User: Which surface of the target does the binder cover? The target is a putative YhbY-family RNA-binding protein from Rhodocyclaceae, and the binder is a 67-residue minibinder.

Target: MLDITSEQRRALRARAHGLNPVVSIAQNGLSESVMREIARSLDSHELIKIRVYNDLREEREAYLKAICDQLDAAPVQHIGKLLVVWRPATEETAPTKARPAARRARAEPRRSKRSFQN

Starting binder: SRRMRERLMRFLEEGFFRLQIEMGEDLSSREFDEVFEEFLREVRRTGDPRRARREVLRRFARRVRAR

This is the structural model for those sequences.
Amino acid sequence: MLDITSEQRRALRARAHGLNPVVSIAQNGLSESVMREIARSLDSHELIKIRVYNDLREEREAYLKAICDQLDAAPVQHIGKLLVVWRPATEETAPTKARPAARRARAEPRRSKRSFQN
Amino acid sequence: SRRMRERLMRFLEEGFFRLQIEMGEDLSSREFDEVFEEFLREVRRTGDPRRARREVLRRFARRVRAR
């Protein structure tokens, strides 16, 4: 579980206010496939909001703890049926998520690998 | 109904989240659950979810400041 200060958590909550949920945890719970989806969402966005369809507060708390323990994320919030989690990218794990266009000069057009192209 | 309860819960979530930011407090999900029950009672009493949310959040904010 990633540790953050109260000031960091407050700033993250303010950032999270305008977000729409990007992941849902339905009645089949926090499966491996859902956990992988959450991890991918954290890789892409670092700060995400999760909608939970479980009516039991204690179970939603357990989901928040499990997510943060397994993915090394920080718990930011649990209000109603929303969870907010944060995991910043590291230099080693997010070398370049942006465009690869300039660096692919020797390869081929990516469109052609498929197509590449349009 | 269950759909109405979910709609009302999402409506309160929005206001409660905003209040938490404004107050700078670390408010708990248990506190949310308590306020939600007050909110449902106020909706039944007034028939006005917007007024009910404003009222229950004002009362809750006062309680938080007094602790």

Expert: It covers a largely basic surface: a helix bearing the target's Arg13 and His17, strands bearing Arg51 and Ile79, loops with Asp55 and Lys81, and another helix with Arg57. Two binder helices and their connecting loop lie against it. Every structure and binding outcome here is computed, not measured.

User: The first trial changes the binder's methionine 9 to alanine and arginine 30 to glutamine. What happens?

Expert: The pair is predicted to impair binding severely. Originally, Met9 rests against the target's Lys81 and Arg30 against its Arg57. The variant has no reliable placement, so its contacts are unknown. The starting binder remains the working design, the best so far, on which each trial builds.

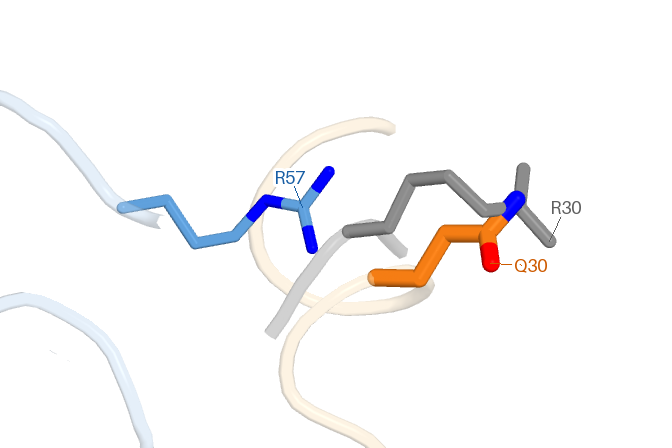
Arginine 30 to glutamine near the target's Arg57, with the old side chain gray, the new one orange and target residues blue. Only one of the repeated predictions is pictured each time, with dashes for its possible hydrogen bonds; the text follows the consensus of the predictions, so the two can differ.

User: What about phenylalanine 16 to leucine with glutamate 25 to arginine?

Expert: This is predicted to impair binding. Leucine only grazes the target's Ile79, which Phe16 covers, and position 25 loses its faint contact with the target's Arg13. The binder's Phe17 and Leu27 now meet Ile79, apparently without compensating.

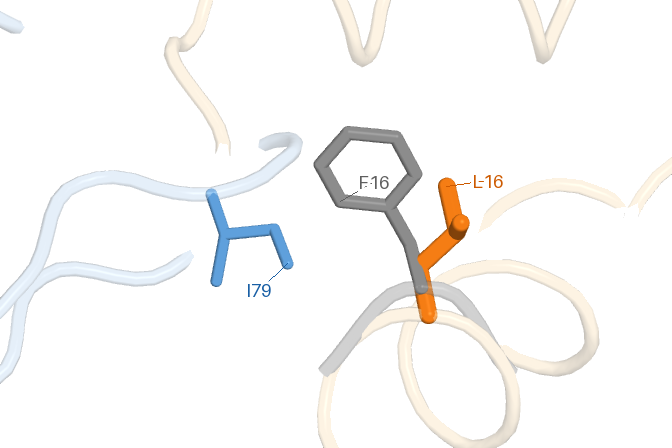
Phenylalanine 16 to leucine beside the target's Ile79.

User: Glutamate 6 to aspartate and serine 29 to tyrosine?

Expert: Together they are predicted to impair binding greatly. Glu6 normally forms a salt bridge with the target's Lys81, while Ser29 sits against its Arg57 and His78. No dependable complex emerges; shorter reach at 6 or crowding at 29 could be responsible.

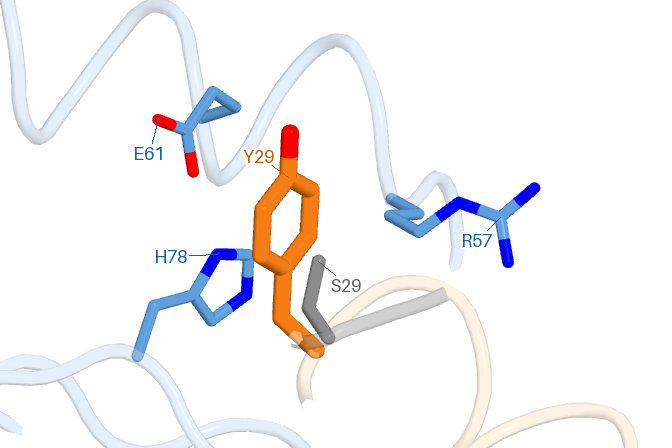
Serine 29 to tyrosine near the target's Arg57, Glu61 and His78.

User: Glutamate 6 to isoleucine and arginine 10 to lysine?

Expert: These are predicted to impair binding sharply, leaving the binder's position uncertain. Isoleucine cannot form the salt bridge to the target's Lys81. Lysine keeps the charge of the binder's Arg10 but lacks its flat tip, which may help it lie against the target's Arg51 despite their like charges.

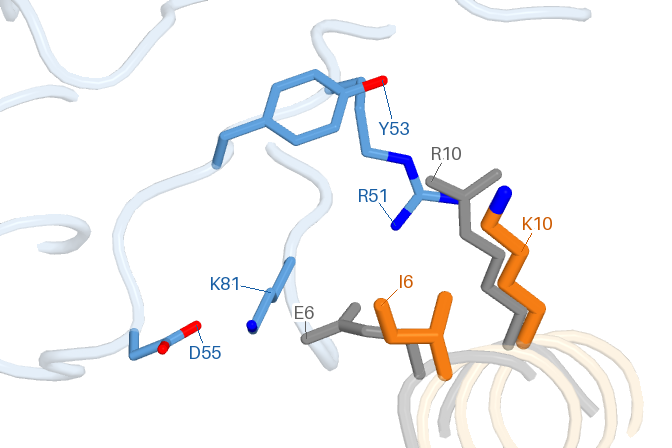
Arginine 10 to lysine and glutamate 6 to isoleucine near the target's Arg51 and Lys81.

User: Glutamate 13 to aspartate with arginine 30 to glutamine?

Expert: That is predicted to impair binding heavily. Glu13 pairs with the target's Arg51, contacts Gly80 and Leu82, and hydrogen-bonds to the Lys81 backbone. Aspartate may be too short for all this, but there is no trustworthy structure to check, and Gln30 may contribute.

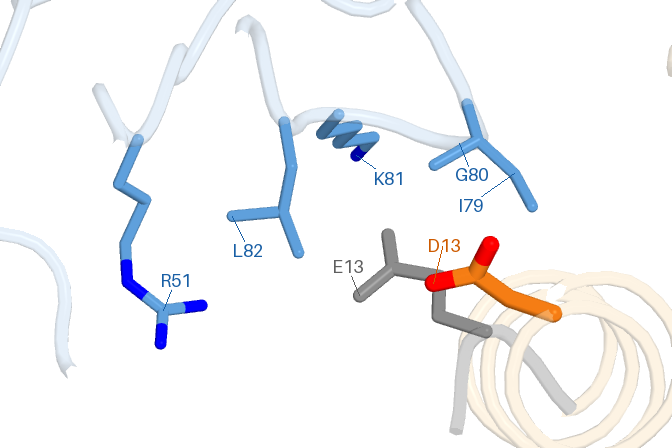
Glutamate 13 to aspartate among the target's Arg51, Gly80, Lys81 and Leu82.

User: Phenylalanine 17 to methionine and arginine 30 to glutamate?

Expert: The pair is predicted to improve binding, and both changes enter the working design. Phe17 touches the target's Ala16, His17, Gln77 and Val84; flexible methionine keeps Gln77 and reaches the hydrophobic Ile79 and Leu82 instead. Glu30 still lies against the target's Arg57, now with opposite charge, though no salt bridge appears. The binder's Ile21 loses contact with the target's Arg13. Either change could explain the gain.

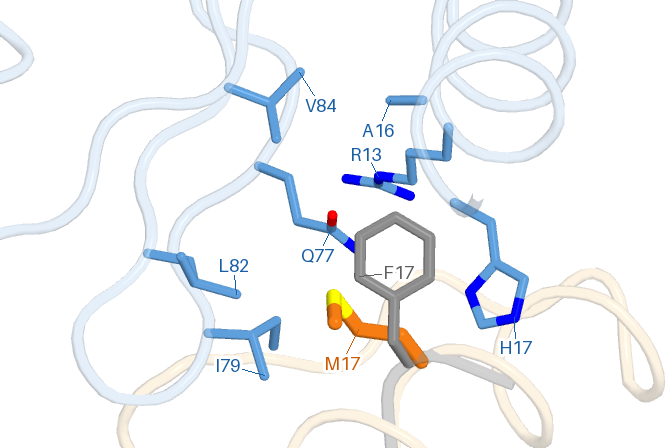
Phenylalanine 17 to methionine near the target's His17, Gln77, Ile79 and Leu82.

User: Glutamate 6 to valine and glycine 24 to glutamine?

Expert: They are predicted to impair binding substantially. Valine loses the salt bridge to the target's Lys81 and finds no lasting partner. Gln24 leans on the target's Arg10, replacing glycine's backbone hydrogen bond to it. The loop may also need glycine's flexibility.

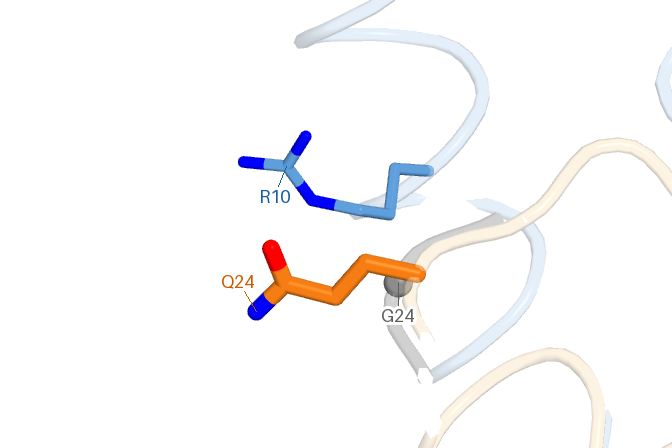
Glycine 24 to glutamine beside the target's Arg10.

User: Arginine 2 to tyrosine with phenylalanine 39 to valine?

Expert: This is predicted to improve binding, so the working design takes both. Arg2 forms a salt bridge with the target's Asp55, whereas tyrosine rests on Asp55 and hydrogen-bonds to both it and Lys81. Spanning two loops plausibly helps. Position 39 has no stable target contact either way, although an indirect effect remains possible.

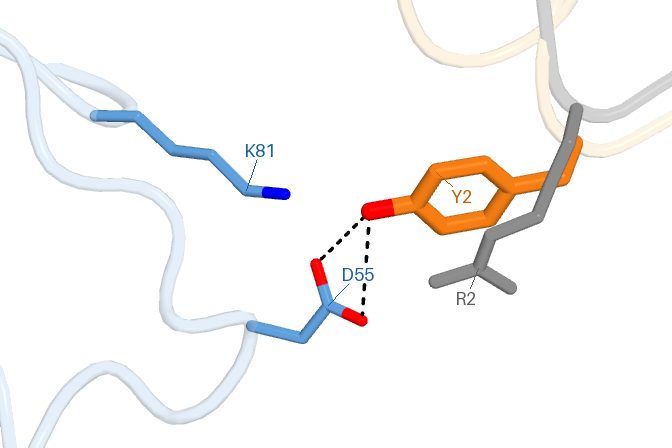
Arginine 2 to tyrosine beside the target's Asp55 and Lys81.

User: Glutamine 20 to glutamate and phenylalanine 32 to tyrosine?

Expert: These are predicted to impair binding greatly. Glu20 keeps glutamine's contact with the target's Arg13, adding a salt bridge there and a hydrogen bond to Gln77. Tyr32 covers the target's Ile79 and Gly80 as phenylalanine does. The binder's Tyr2 loses its bond to Lys81, but the contacts hardly explain so large a setback.

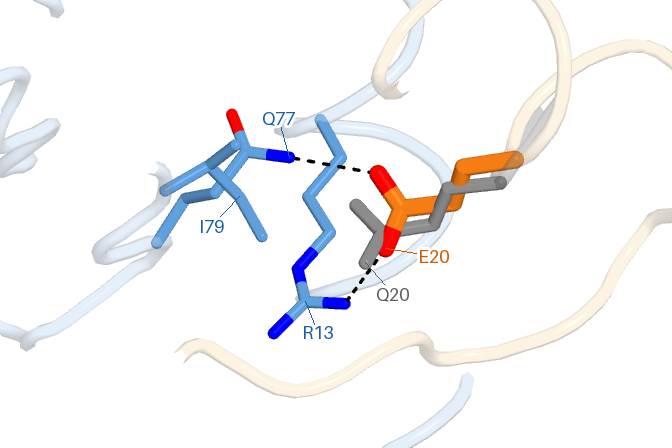
Glutamine 20 to glutamate near the target's Arg13, Gln77 and Ile79.

User: Glutamate 6 to phenylalanine and leucine 27 to glycine?

Expert: The combination is predicted to impair binding. Phe6 meets the target's Tyr53 but gives up the Lys81 salt bridge, and the binder's Tyr2 loses both hydrogen bonds. Position 27 still just brushes the target's Ile79, while the binder's Ile21 regains Arg13. Aromatic contact seems a poor trade for those polar links.

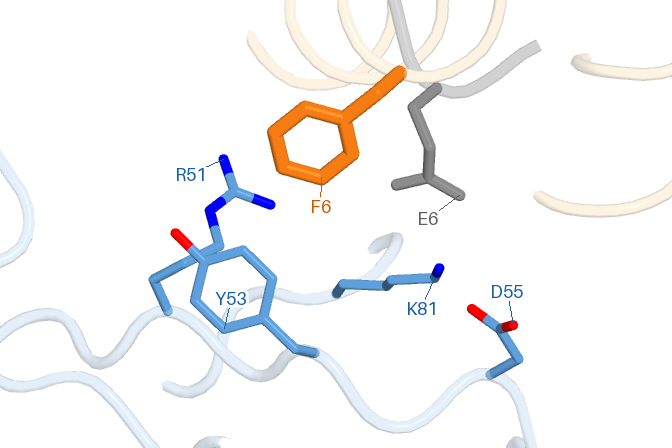
Glutamate 6 to phenylalanine near the target's Tyr53, Asp55 and Lys81.

User: Glutamate 6 to glutamine and phenylalanine 32 to isoleucine?

Expert: They are predicted to impair binding severely, with no convincing arrangement of the complex. Glutamine removes the charge facing the target's Lys81, and branched isoleucine may fit Ile79 and Gly80 less well than a flat ring.

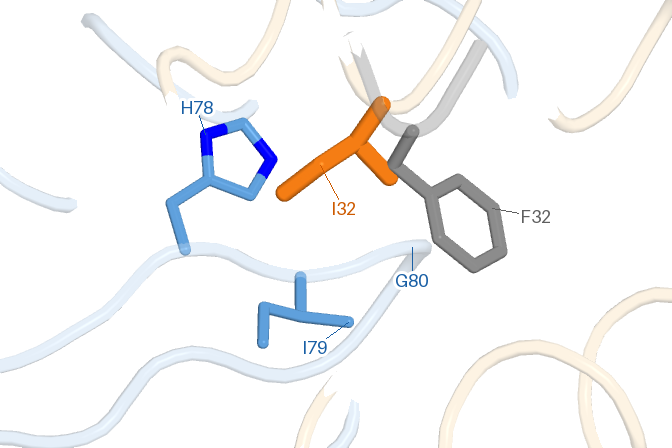
Phenylalanine 32 to isoleucine near the target's His78, Ile79 and Gly80.

User: Glutamate 25 to aspartate and phenylalanine 32 to alanine?

Expert: This is predicted to impair binding markedly. Position 25 still skims the target's Arg13, while alanine keeps Ile79 but misses Gly80. The binder's Asp33 gains a salt bridge to the target's Arg60, yet Tyr2 loses its hydrogen bonds and Met9 leaves Lys81. Removing the ring may shift the whole binder.

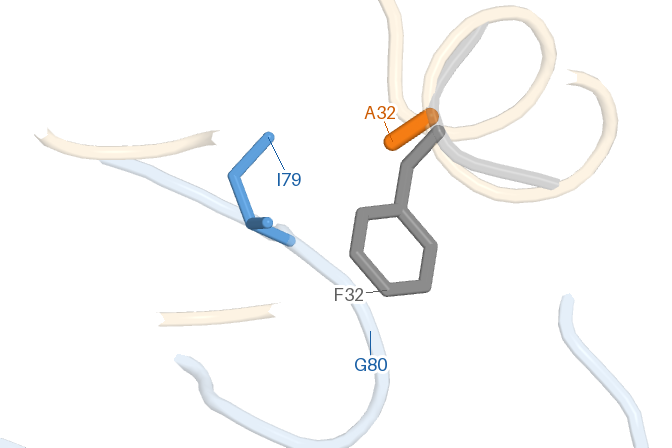
Phenylalanine 32 to alanine beside the target's Ile79 and Gly80.

User: Methionine 17 to glutamine and glutamate 30 to tyrosine?

Expert: The pair is predicted to leave binding about the same, and neither change is kept. Gln17 retains the target's Ile79 and trades Gln77 and Leu82 for a hydrogen bond to Lys49. Tyr30 rests on the target's Arg57 as glutamate does. Both positions seem tolerant, unless the effects cancel.

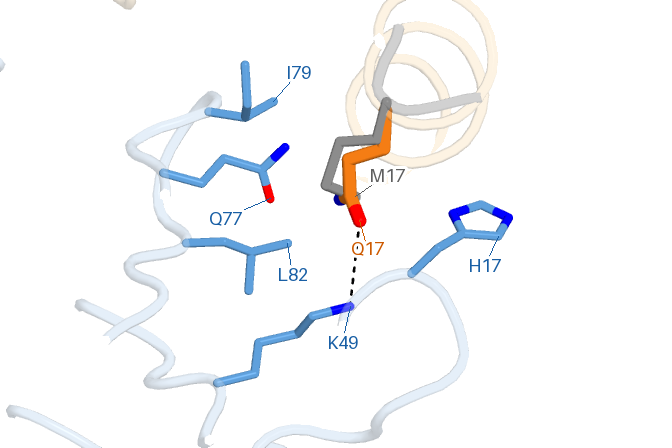
Methionine 17 to glutamine near the target's Lys49, Gln77, Ile79 and Leu82.

User: Glutamate 6 to lysine and glutamate 30 to methionine?

Expert: These are predicted to impair binding. Met30 keeps contact with the target's Arg57, but Lys6 has no consistent partner, and the binder's Tyr2 loses both hydrogen bonds. Reversing the charge ends the like-charge encounter with the target's Asp55, but the lost Lys81 salt bridge probably matters more.

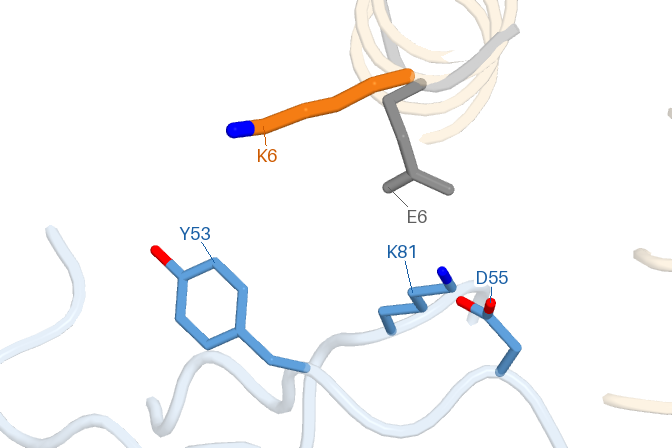
Glutamate 6 to lysine near the target's Tyr53, Asp55 and Lys81.

User: Glutamate 30 to serine and phenylalanine 32 to serine?

Expert: Together they are predicted to impair binding considerably. Ser30 still touches the target's Arg57, while Ser32 keeps Ile79 and loses Gly80. The binder's Ser29 and Asp33 gain links to the target's Glu61 and Arg60 respectively, and Asp33 nestles against Arg57, but Tyr2's hydrogen bonds vanish. As with alanine, a small residue at 32 may let the binder shift.

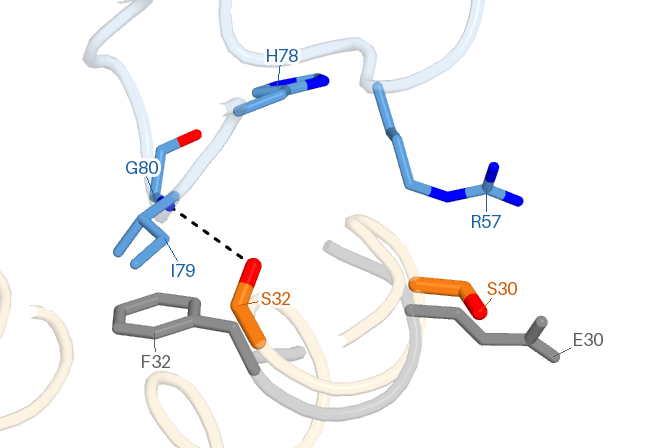
Phenylalanine 32 to serine and glutamate 30 to serine near the target's Arg57, Ile79 and Gly80.

User: Glutamate 6 to aspartate with glutamate 13 to lysine?

Expert: That is predicted to impair binding drastically, and the binder cannot be placed reliably. Lys13 would face the target's Arg51 with repulsion instead of a salt bridge, and Asp6 may fall short of Lys81.

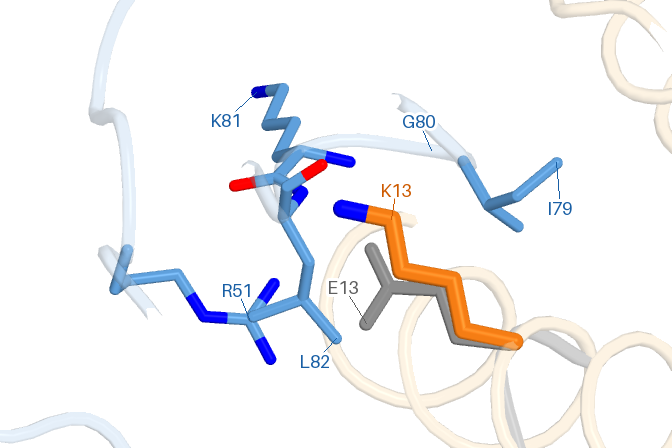
Glutamate 13 to lysine, overlaid on the earlier design's pose, near the target's Arg51, Lys81 and Leu82.

User: Phenylalanine 16 to tyrosine and glutamine 20 to leucine?

Expert: They are predicted to impair binding greatly. Tyr16 stays on the target's Ile79, but Leu20 leaves Arg13 and scarcely reaches Gln77 and Ile79. The binder's Glu25 and Asp26 add contacts with Arg13, apparently too little to make up the difference.

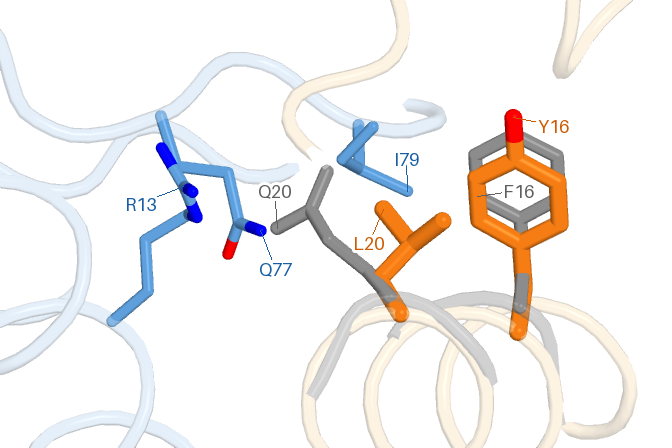
Glutamine 20 to leucine and phenylalanine 16 to tyrosine near the target's Arg13, Gln77 and Ile79.

User: Aspartate 26 to proline and aspartate 33 to glycine?

Expert: This is predicted to impair binding severely, leaving no credible complex. It removes the acids paired with the target's Arg13 and Arg57 respectively. Proline could also distort the loop, and glycine could loosen the helix.

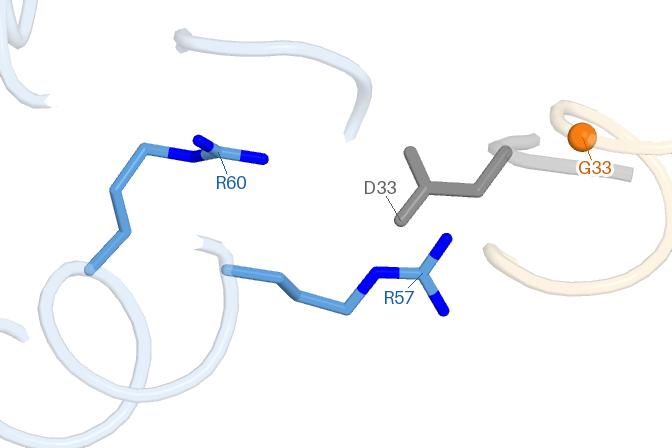
Aspartate 33 to glycine near the target's Arg57 and Arg60.

User: Phenylalanine 16 to tyrosine with glutamine 20 to phenylalanine?

Expert: The pair is predicted to impair binding substantially. Tyr16 still meets the target's Ile79 and Phe20 its Arg13, so the contacts offer no explanation. Burying tyrosine's hydroxyl may be costly, but both Tyr16 variants also replace Gln20.

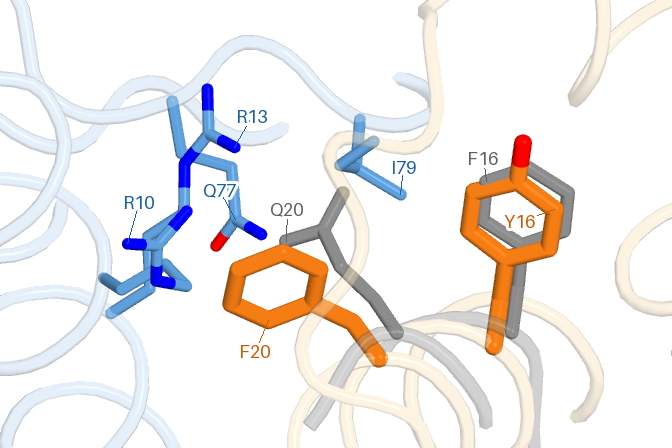
Glutamine 20 to phenylalanine and phenylalanine 16 to tyrosine near the target's Arg13, Gln77 and Ile79.

User: Which design comes out best overall?

Expert: The working design with arginine 2 to tyrosine, phenylalanine 17 to methionine, arginine 30 to glutamate and phenylalanine 39 to valine. Together these are predicted to improve binding greatly over the start, with a confidently modelled interface.

Final binder: SYRMRERLMRFLEEGFMRLQIEMGEDLSSEEFDEVFEEVLREVRRTGDPRRARREVLRRFARRVRAR

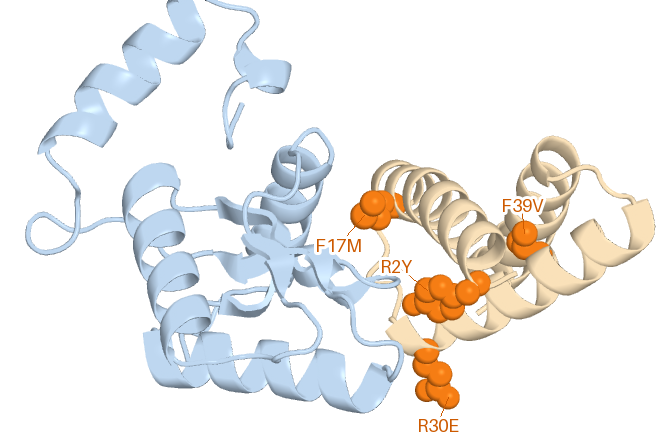
The final complex, with the target pale blue, the binder pale orange and the changed side chains as orange spheres.

User: What does this target want from a binder?

Expert: The predictions favor acids facing its basic residues: the binder's Glu6 at Lys81, Glu13 at Arg51, Asp26 at Arg13 and Asp33 at Arg57. They also favor hydrophobic cover for the target's Ile79 from the binder's Phe16, Met17 and Phe32, with Phe32 reaching Gly80, and a tyrosine at binder position 2 linking Asp55 and Lys81. Binder positions 17 and 30 appear more flexible in what they accept.

They disfavor shortening, neutralizing or reversing those acids where tested, replacing the binder's Phe16, Phe32 or Gln20, and even an extra salt bridge is no guarantee of a predicted gain. Since every trial pairs two changes, these preferences are inferences, best supported at the binder's Glu6 and Phe32, where varied replacements all accompany weaker predicted binding.